# Nanobody replacements at the interface with a universal stress protein

Target, a universal stress protein from Pseudomonadota: MFNHLLLSTDGSELADKALPYTIELAKKFGSKITVCSVIDLYPYIGAIEVMPVGMDQWQDEVRKQANVALQHMSERINAAGLSCDTVVEEDAQAWRGLLAAAEKQGCDAIVIASHGRSGMTSAMLGSQTSRVLSHSKLPVLVVR

Starting nanobody, numbered sequentially along the chain: EVQLVESGGGLVQAGGSLRLSCVASGITIEDHMMAWYRQPPGNERDWVATIKHGITVYADSVKGRFTVSRDNAKNTLYLQMNSLEPEDTATYYCWDYNSKIWGQGTLVTVSS

Predicted complex (target, then binder):
Amino acid sequence: MFNHLLLSTDGSELADKALPYTIELAKKFGSKITVCSVIDLYPYIGAIEVMPVGMDQWQDEVRKQANVALQHMSERINAAGLSCDTVVEEDAQAWRGLLAAAEKQGCDAIVIASHGRSGMTSAMLGSQTSRVLSHSKLPVLVVR
Amino acid sequence: EVQLVESGGGLVQAGGSLRLSCVASGITIEDHMMAWYRQPPGNERDWVATIKHGITVYADSVKGRFTVSRDNAKNTLYLQMNSLEPEDTATYYCWDYNSKIWGQGTLVTVSS
């Protein structure tokens, strides 16, 4: 139970709310941590007949920002005396990518913040968080 | 009806600033890949910038001077243009790659 935690991040300050809880769980249970960022490299599939100008540059920037966010989170986990792995998962839907990453990495629990980059009020769950809860076979800790 | 409407164009002195708006109606553009293009007088339409999920890339000619942003609550895309040069004179268009709709354009004239 809580042997391998998946922490989701989109690089936002709101997503950082989940980090203290992840660290505390990992310290108490001796858990391994994997930090995951889900990116969408092909948001135009099915909708665009002509390749957007600057698409290669855009994809490179998406990857760069994901890796920067993962590095920052990893450094904070390391400063707490813990180690972690980082993964970048590609999917058109953040919730689907997160569940796929948890399965691939052998995680047994998921930790997410409710109001990532899409920025909803504190009283509401984000649509991606709701879909993680609806589709997860794993325990999910939602930090609000 | 899906519609994109640009505004904010006008006459400005070189070195000045303008902010263009592109208001979308009939769709929600939050998840869309959007772009700004411009058409200088007597020339073809040139790419300016593309934005998706807060990631923006720019043509070299405008990098550092122009900034794209999006206000999802207002369903609006912005182009902040600073340090304007006479070569920036053009009709500016917003483009939605997902819906394949152009706006009608807004004219920016930069005088020396």
């Amino acid at each position: 139970m809580f042997n391998h935690l998946l922490l989701s991040t989109d690089g936002s300050e709101l997503a950082d709310k989940a980090l203290p809880y992840t660290i505390e769980l990992a310290k108490k249970f001796g858990s391994k941590i994997t930090v995951c960022s889900v990116i969408d490299l092909y948001p135009y599939i099915g909708a665009i007949e002509v390749m957007p100008v600057g698409m290669d540059q855009w994809q490179d920037e998406v990857r760069k920002q994901a890796n920067v966010a993962l590095q920052h989170m990893s450094e904070r986990i390391n400063a707490a005396g813990l180690s972690c792995d980082t993964v970048v998962e590609e999917d058109a839907q953040a919730w689907r990518g997160l569940l796929a990453a948890a399965e691939k990495q052998g995680c047994d629990a998921i930790v997410i913040a409710s109001h990532g980059r899409s920025g909803m009020t504190s009283a509401m769950l984000g649509s991606q968080t709701s879909r993680v809860l609806s589709h997860s076979k794993l325990p999910v800790l939602v930090v609000r | 009806e899906v519609q994109l409407v640009e505004s904010g164009g006008g006459l400005v002195q070189a070195g000045g600033s303008l902010r263009l708006s592109c208001v979308a109606s009939g769709i929600t553009i939050e998840d869309h890949m959007m772009a700004w293009y411009r058409q200088p007088p007597g020339n073809e339409r040139d790419w300016v910038a593309t934005i998706k999920h807060g990631i923006t890339v720019y043509a070299d000619s405008v990098k550092g001077r122009f900034t794209v942003s999006r206000d999802n609550a207002k369903n609006t895309l912005y182009l902040q243009m600073n340090s304007l040069e006479p070569e920036d004179t053009a009709t500016y268009y917003c483009w939605d790659y997902n819906s394949k709709i152009w706006g009608q354009g807004t004219l920016v004239t930069v005088s020396s």

All structures and effects on binding described here are computed predictions, not measurements.

## CDR2 and the neighbouring loops

Step 1 replaces K with Y at binder position 52, in CDR2. The starting design has no reliable placement on the target, so the lysine's contacts are unknown. The replacement is predicted to strengthen binding, and this variant becomes the incumbent. Y52 rests against target P43 and W58 and forms a backbone hydrogen bond with the latter. These rings probably suit a largely nonpolar neighbour better than a charged one.

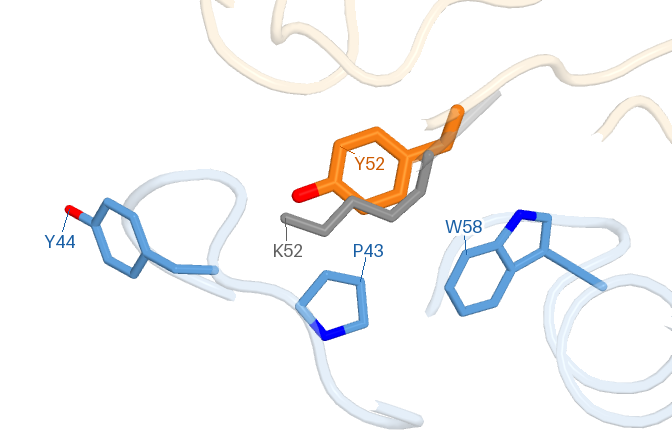
K (gray) to Y (orange) at binder position 52, with target P43, Y44 and W58 in blue. The close-ups each come from a single predicted structure, whose polar contacts are dashed; the text counts only contacts that most of the models share.

Step 2 combines I to L at position 55 with Y to S at position 97, in CDR3. Binder I55 lies against W58, E61, V62 and Q65 of a target helix, while Y97 touches P52 in a target loop. The predicted effect is strongly negative. The variant cannot be placed with confidence; losing the aromatic ring or altering the branching at position 55 could each be responsible.

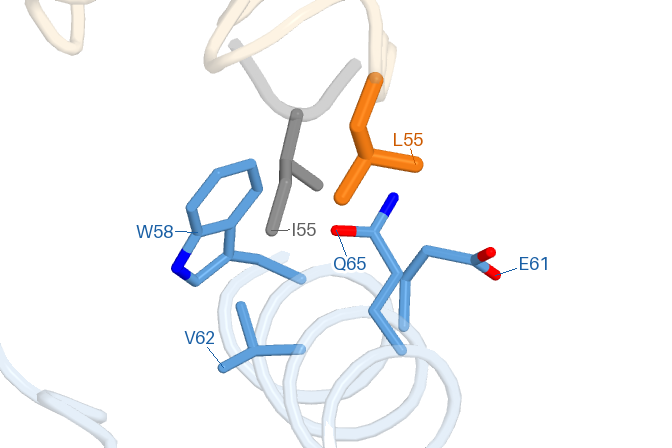
I to L at binder position 55, with target W58, E61, V62 and Q65.

Step 3 changes Y to G at position 52 and I to D at position 55, both of which contact target W58 in the incumbent. The pair is predicted to weaken binding greatly, and no dependable binding mode remains. Stripping nonpolar surface from around the tryptophan is a plausible cause, though the two replacements cannot be separated.

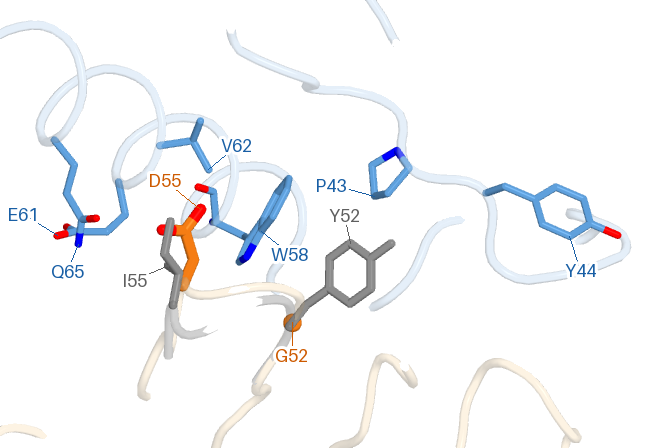
Y to G at binder position 52 and I to D at position 55, overlaid on the incumbent's pose near target P43, W58, E61 and V62.

In step 4, M becomes E at position 33, a CDR1 residue touching target I45, P52 and M55. The predicted effect is negative. The glutamate finds no consistent partner and the binder shifts, bringing its Y52 against target P52 and M55 and its H53 against target P43. A carboxylate is probably poorly accommodated on this hydrophobic patch.

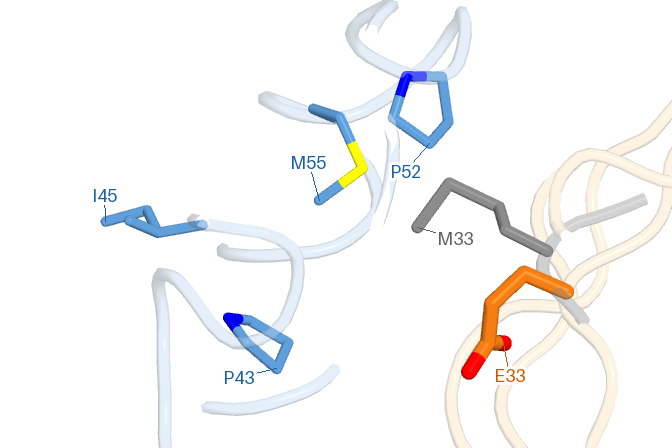
M to E at binder position 33, with target P43, I45, P52 and M55.

Step 5 replaces Y with Q at position 52, removing the ring that meets target P43 and W58. This is predicted to weaken binding. The variant's placement is uncertain, which suggests that a polar amide anchors the loop less well than tyrosine.

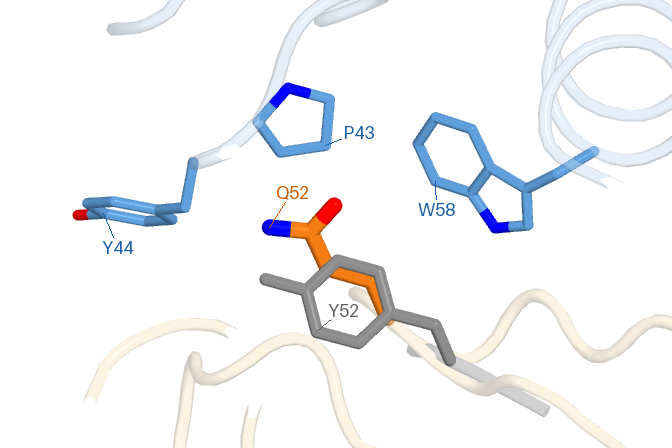
Y to Q at binder position 52, with target P43, Y44 and W58.

Step 6 changes V to M at position 57, where the valine sits against target Q57 and W58. Binding is predicted to weaken sharply. No convincing pose emerges, perhaps because the longer side chain cannot fit so close to the helix.

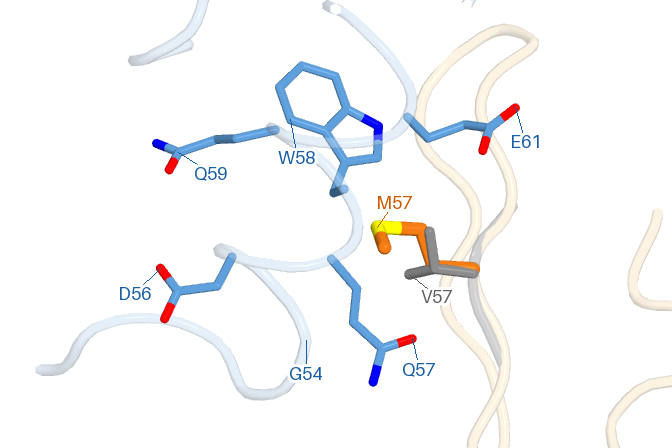
V to M at binder position 57, overlaid on the incumbent's pose near target G54, Q57, W58 and E61.

Step 7 pairs T to G at position 50 with Y to K at position 97. The threonine only grazes target V53, and the tyrosine contacts target P52. The predicted effect is large and negative, leaving no reliable interface to inspect. A charge beside the proline or added flexibility in CDR2 might account for it.

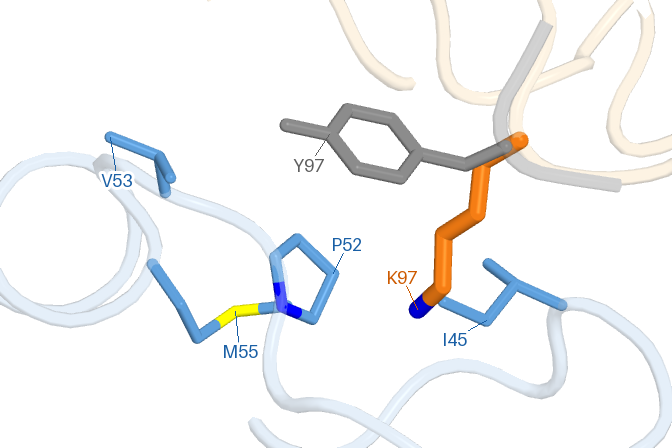
Y to K at binder position 97, overlaid on the incumbent's pose near target I45, P52, V53 and M55.

Step 8 replaces I with T at position 55, facing target W58, E61, V62 and Q65. Predicted binding is essentially unchanged, and the incumbent keeps its isoleucine. Threonine still packs against the first three, with a hydrogen bond to Q65 and a backbone hydrogen bond to W58. Elsewhere, binder M33 reaches target W58 and binder V57 reaches target E61, while Y52 loses its backbone hydrogen bond. Threonine is β-branched like isoleucine, which may explain the tolerance.

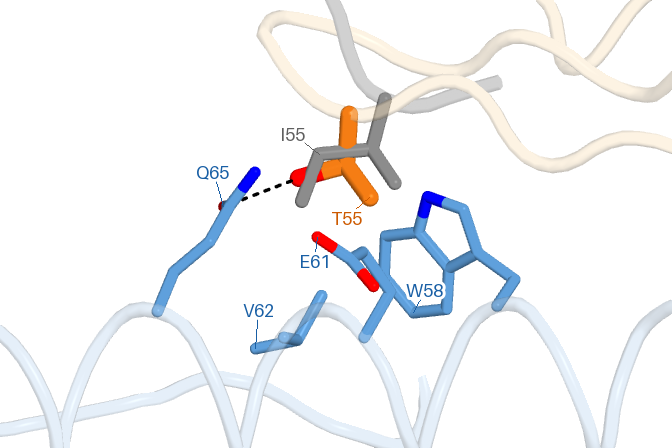
I to T at binder position 55, with target W58, E61, V62 and Q65.

## CDR3 and the target loop

Step 9 combines I to T at position 55, against the target helix, with Y to H at position 97, against target P52. Together they are predicted to weaken binding greatly, and the pose becomes undefined. Because the threonine alone is neutral, the histidine is the likely cause, its smaller, more polar ring being a poor stand-in for tyrosine.

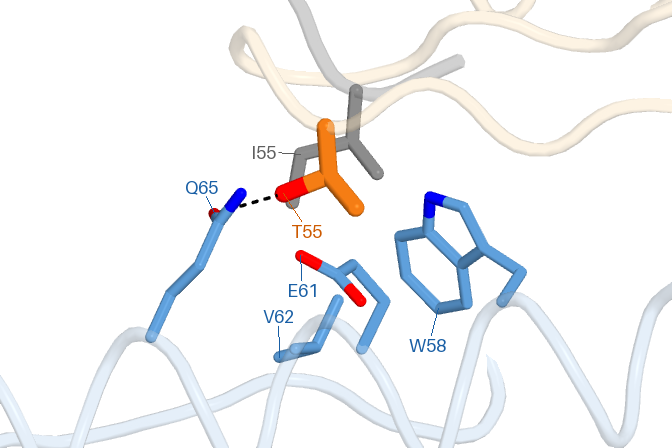
I to T at binder position 55 in the double variant, with target W58, E61, V62 and Q65.

Step 10 changes T to A at position 56 and N to Y at position 98. The threonine has no persistent target contact, and the asparagine touches target I45. The predicted effect is positive, so both replacements join Y52 in the incumbent. Y98 lies against target I48, binder M33 trades target I45 for I48, and binder Y58 gains a backbone hydrogen bond to target Q57. A56 likewise lacks a steady partner. Aromatic packing on I48 is a plausible explanation, but neither replacement is tested alone.

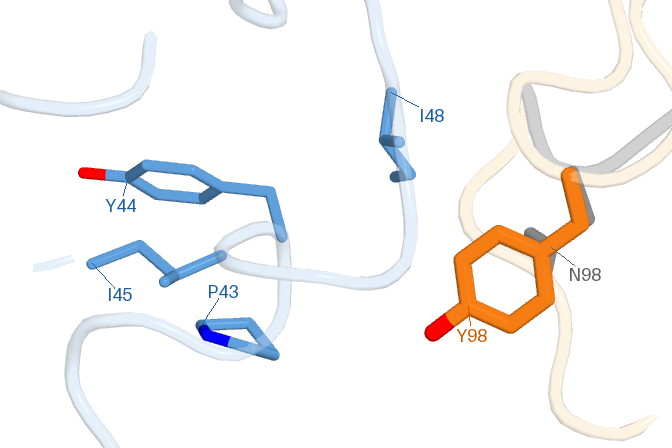
N to Y at binder position 98, with target P43, Y44, I45 and I48.

Step 11 replaces Y with I at position 97. In the new incumbent, this tyrosine packs against target I48 and P52 and hydrogen-bonds to the backbone of target V53. The replacement is predicted to weaken binding. Isoleucine keeps both packing partners but cannot make the hydrogen bond. Binder M33 also loses target I48 and P52, and binder V57 loses target G54, suggesting a looser hold on the loop.

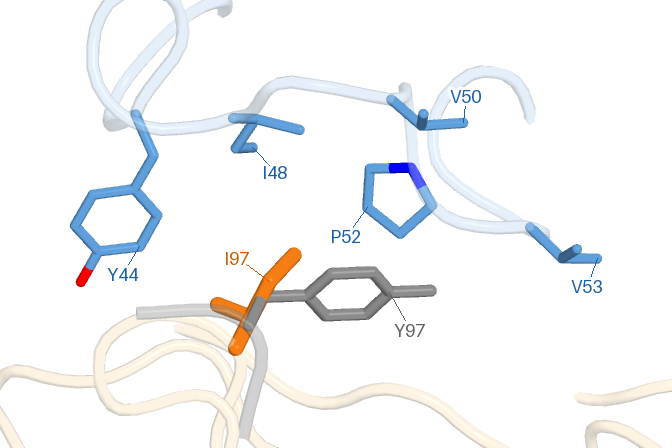
Y to I at binder position 97, with target I48, P52 and V53.

Step 12 changes Y to F at position 97, the same residue bridging target I48, P52 and V53. The predicted effect is negative. The ring still meets I48 and P52, but the bond to the V53 backbone disappears. As the two side chains differ only by a hydroxyl, that hydrogen bond is the likely source of tyrosine's advantage.

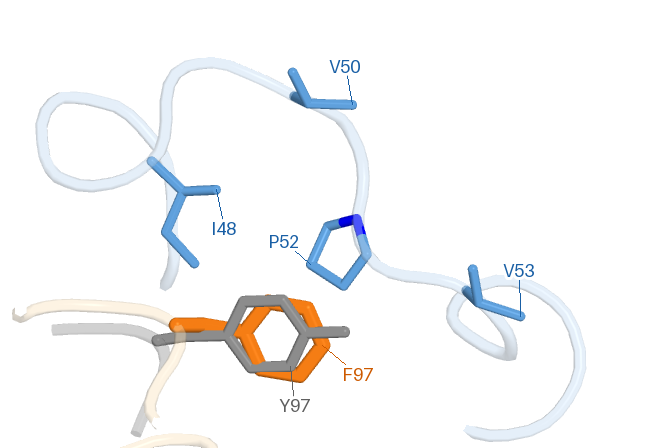
Y to F at binder position 97, with target I48, V50, P52 and V53.

## Binder position 52, between the target loop and helix

Step 13 applies Y to Q at position 52 to the current incumbent, whose tyrosine contacts target P43 and W58. As in step 5, binding is predicted to weaken. This time glutamine retains both contacts and the backbone hydrogen bond to W58, while binder M33 loses target I48. A polar group probably gains less from touching the same nonpolar neighbours.

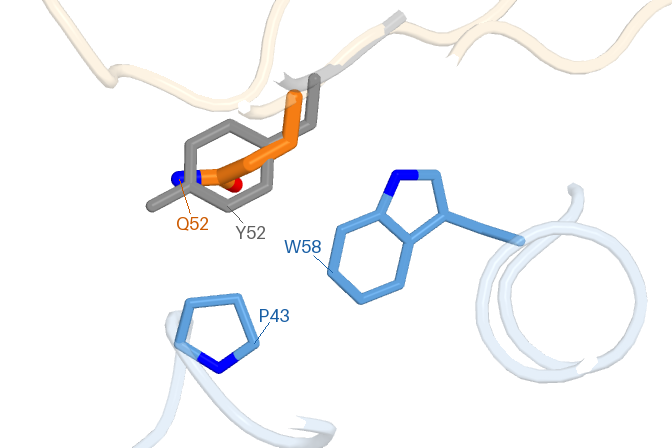
Y to Q at binder position 52, with target P43 and W58.

Step 14 changes Y to I at position 52, again at the contact with target P43 and W58. This is predicted to strengthen binding greatly, and the variant becomes the incumbent. Isoleucine preserves those contacts and the backbone hydrogen bond, and adds target P52 and M55. Binder M33 moves from those two residues to target P43 and Y44. A compact, branched hydrocarbon appears to fill the space between loop and helix better than a flat ring.

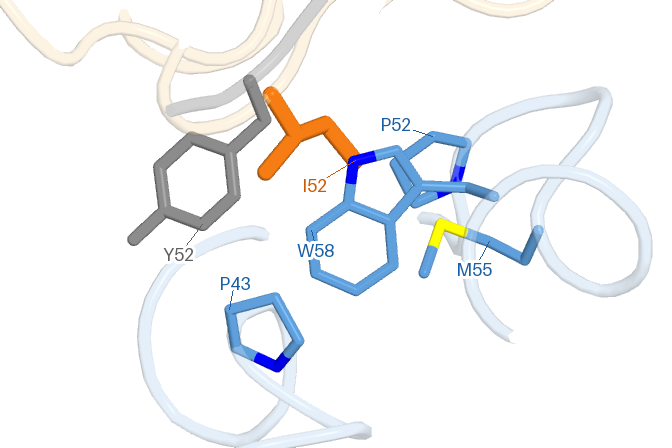
Y to I at binder position 52, with target P43, P52, M55 and W58.

Step 15 makes two reversions, I to K at position 52 and Y to N at position 98. The isoleucine contacts target P43, P52, M55 and W58, and the tyrosine contacts target I48. The predicted effect is strongly negative, and the incumbent stands. Lysine keeps only P43 and W58, without the backbone hydrogen bond, while asparagine still touches I48. Binder M33 leaves target P43 and Y44 for P52 and M55. The contacts point toward position 52, although the share of each replacement is unresolved.

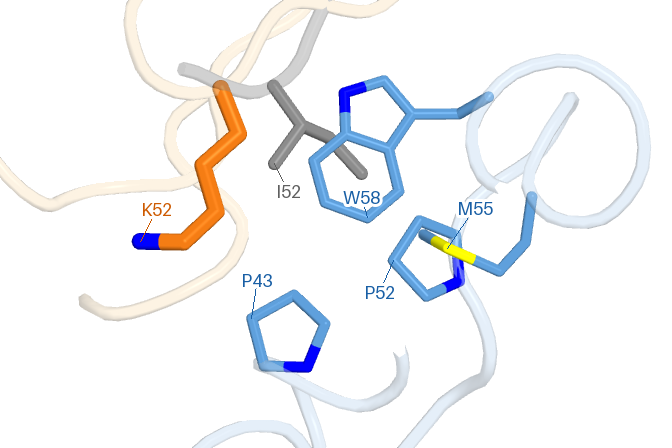
I to K at binder position 52, with target P43, P52, M55 and W58.

## The whole interface

The best design, from step 14, carries K to I at position 52, T to A at position 56 and N to Y at position 98. Its interface is confidently modelled, and it is predicted to bind far more strongly than the starting nanobody.

Final sequence: EVQLVESGGGLVQAGGSLRLSCVASGITIEDHMMAWYRQPPGNERDWVATIIHGIAVYADSVKGRFTVSRDNAKNTLYLQMNSLEPEDTATYYCWDYYSKIWGQGTLVTVSS

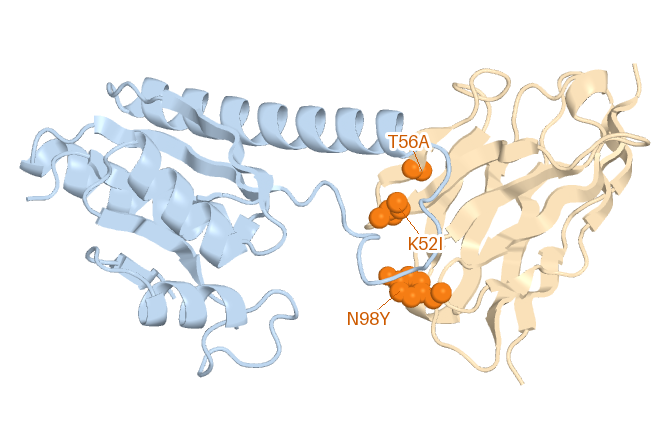
The final complex, with the target pale blue, the binder pale orange and side chains that differ from the start as orange spheres.

The predictions favor a mostly hydrophobic binder surface covering the target loop from P43 to G54 and the helix around W58. In CDR2, they favor isoleucine at position 52, a small valine at 57, and a β-branched isoleucine or threonine at 55. Against the target loop, they favor methionine at binder position 33 and tyrosine at 97, whose hydroxyl appears to secure the target V53 backbone. Tyrosine at 98 is favored in company with alanine at 56.

Other modelled contacts are not tested individually: binder W47 lies against target V53 and G54, binder T50 and Y58 hydrogen-bond to target V53 and Q57 respectively, and binder K100 forms a salt bridge with target E49. The predictions argue against lysine or glutamine at binder position 52, a negative charge at 33, a longer side chain such as methionine at 57, and giving up the tyrosine at 97.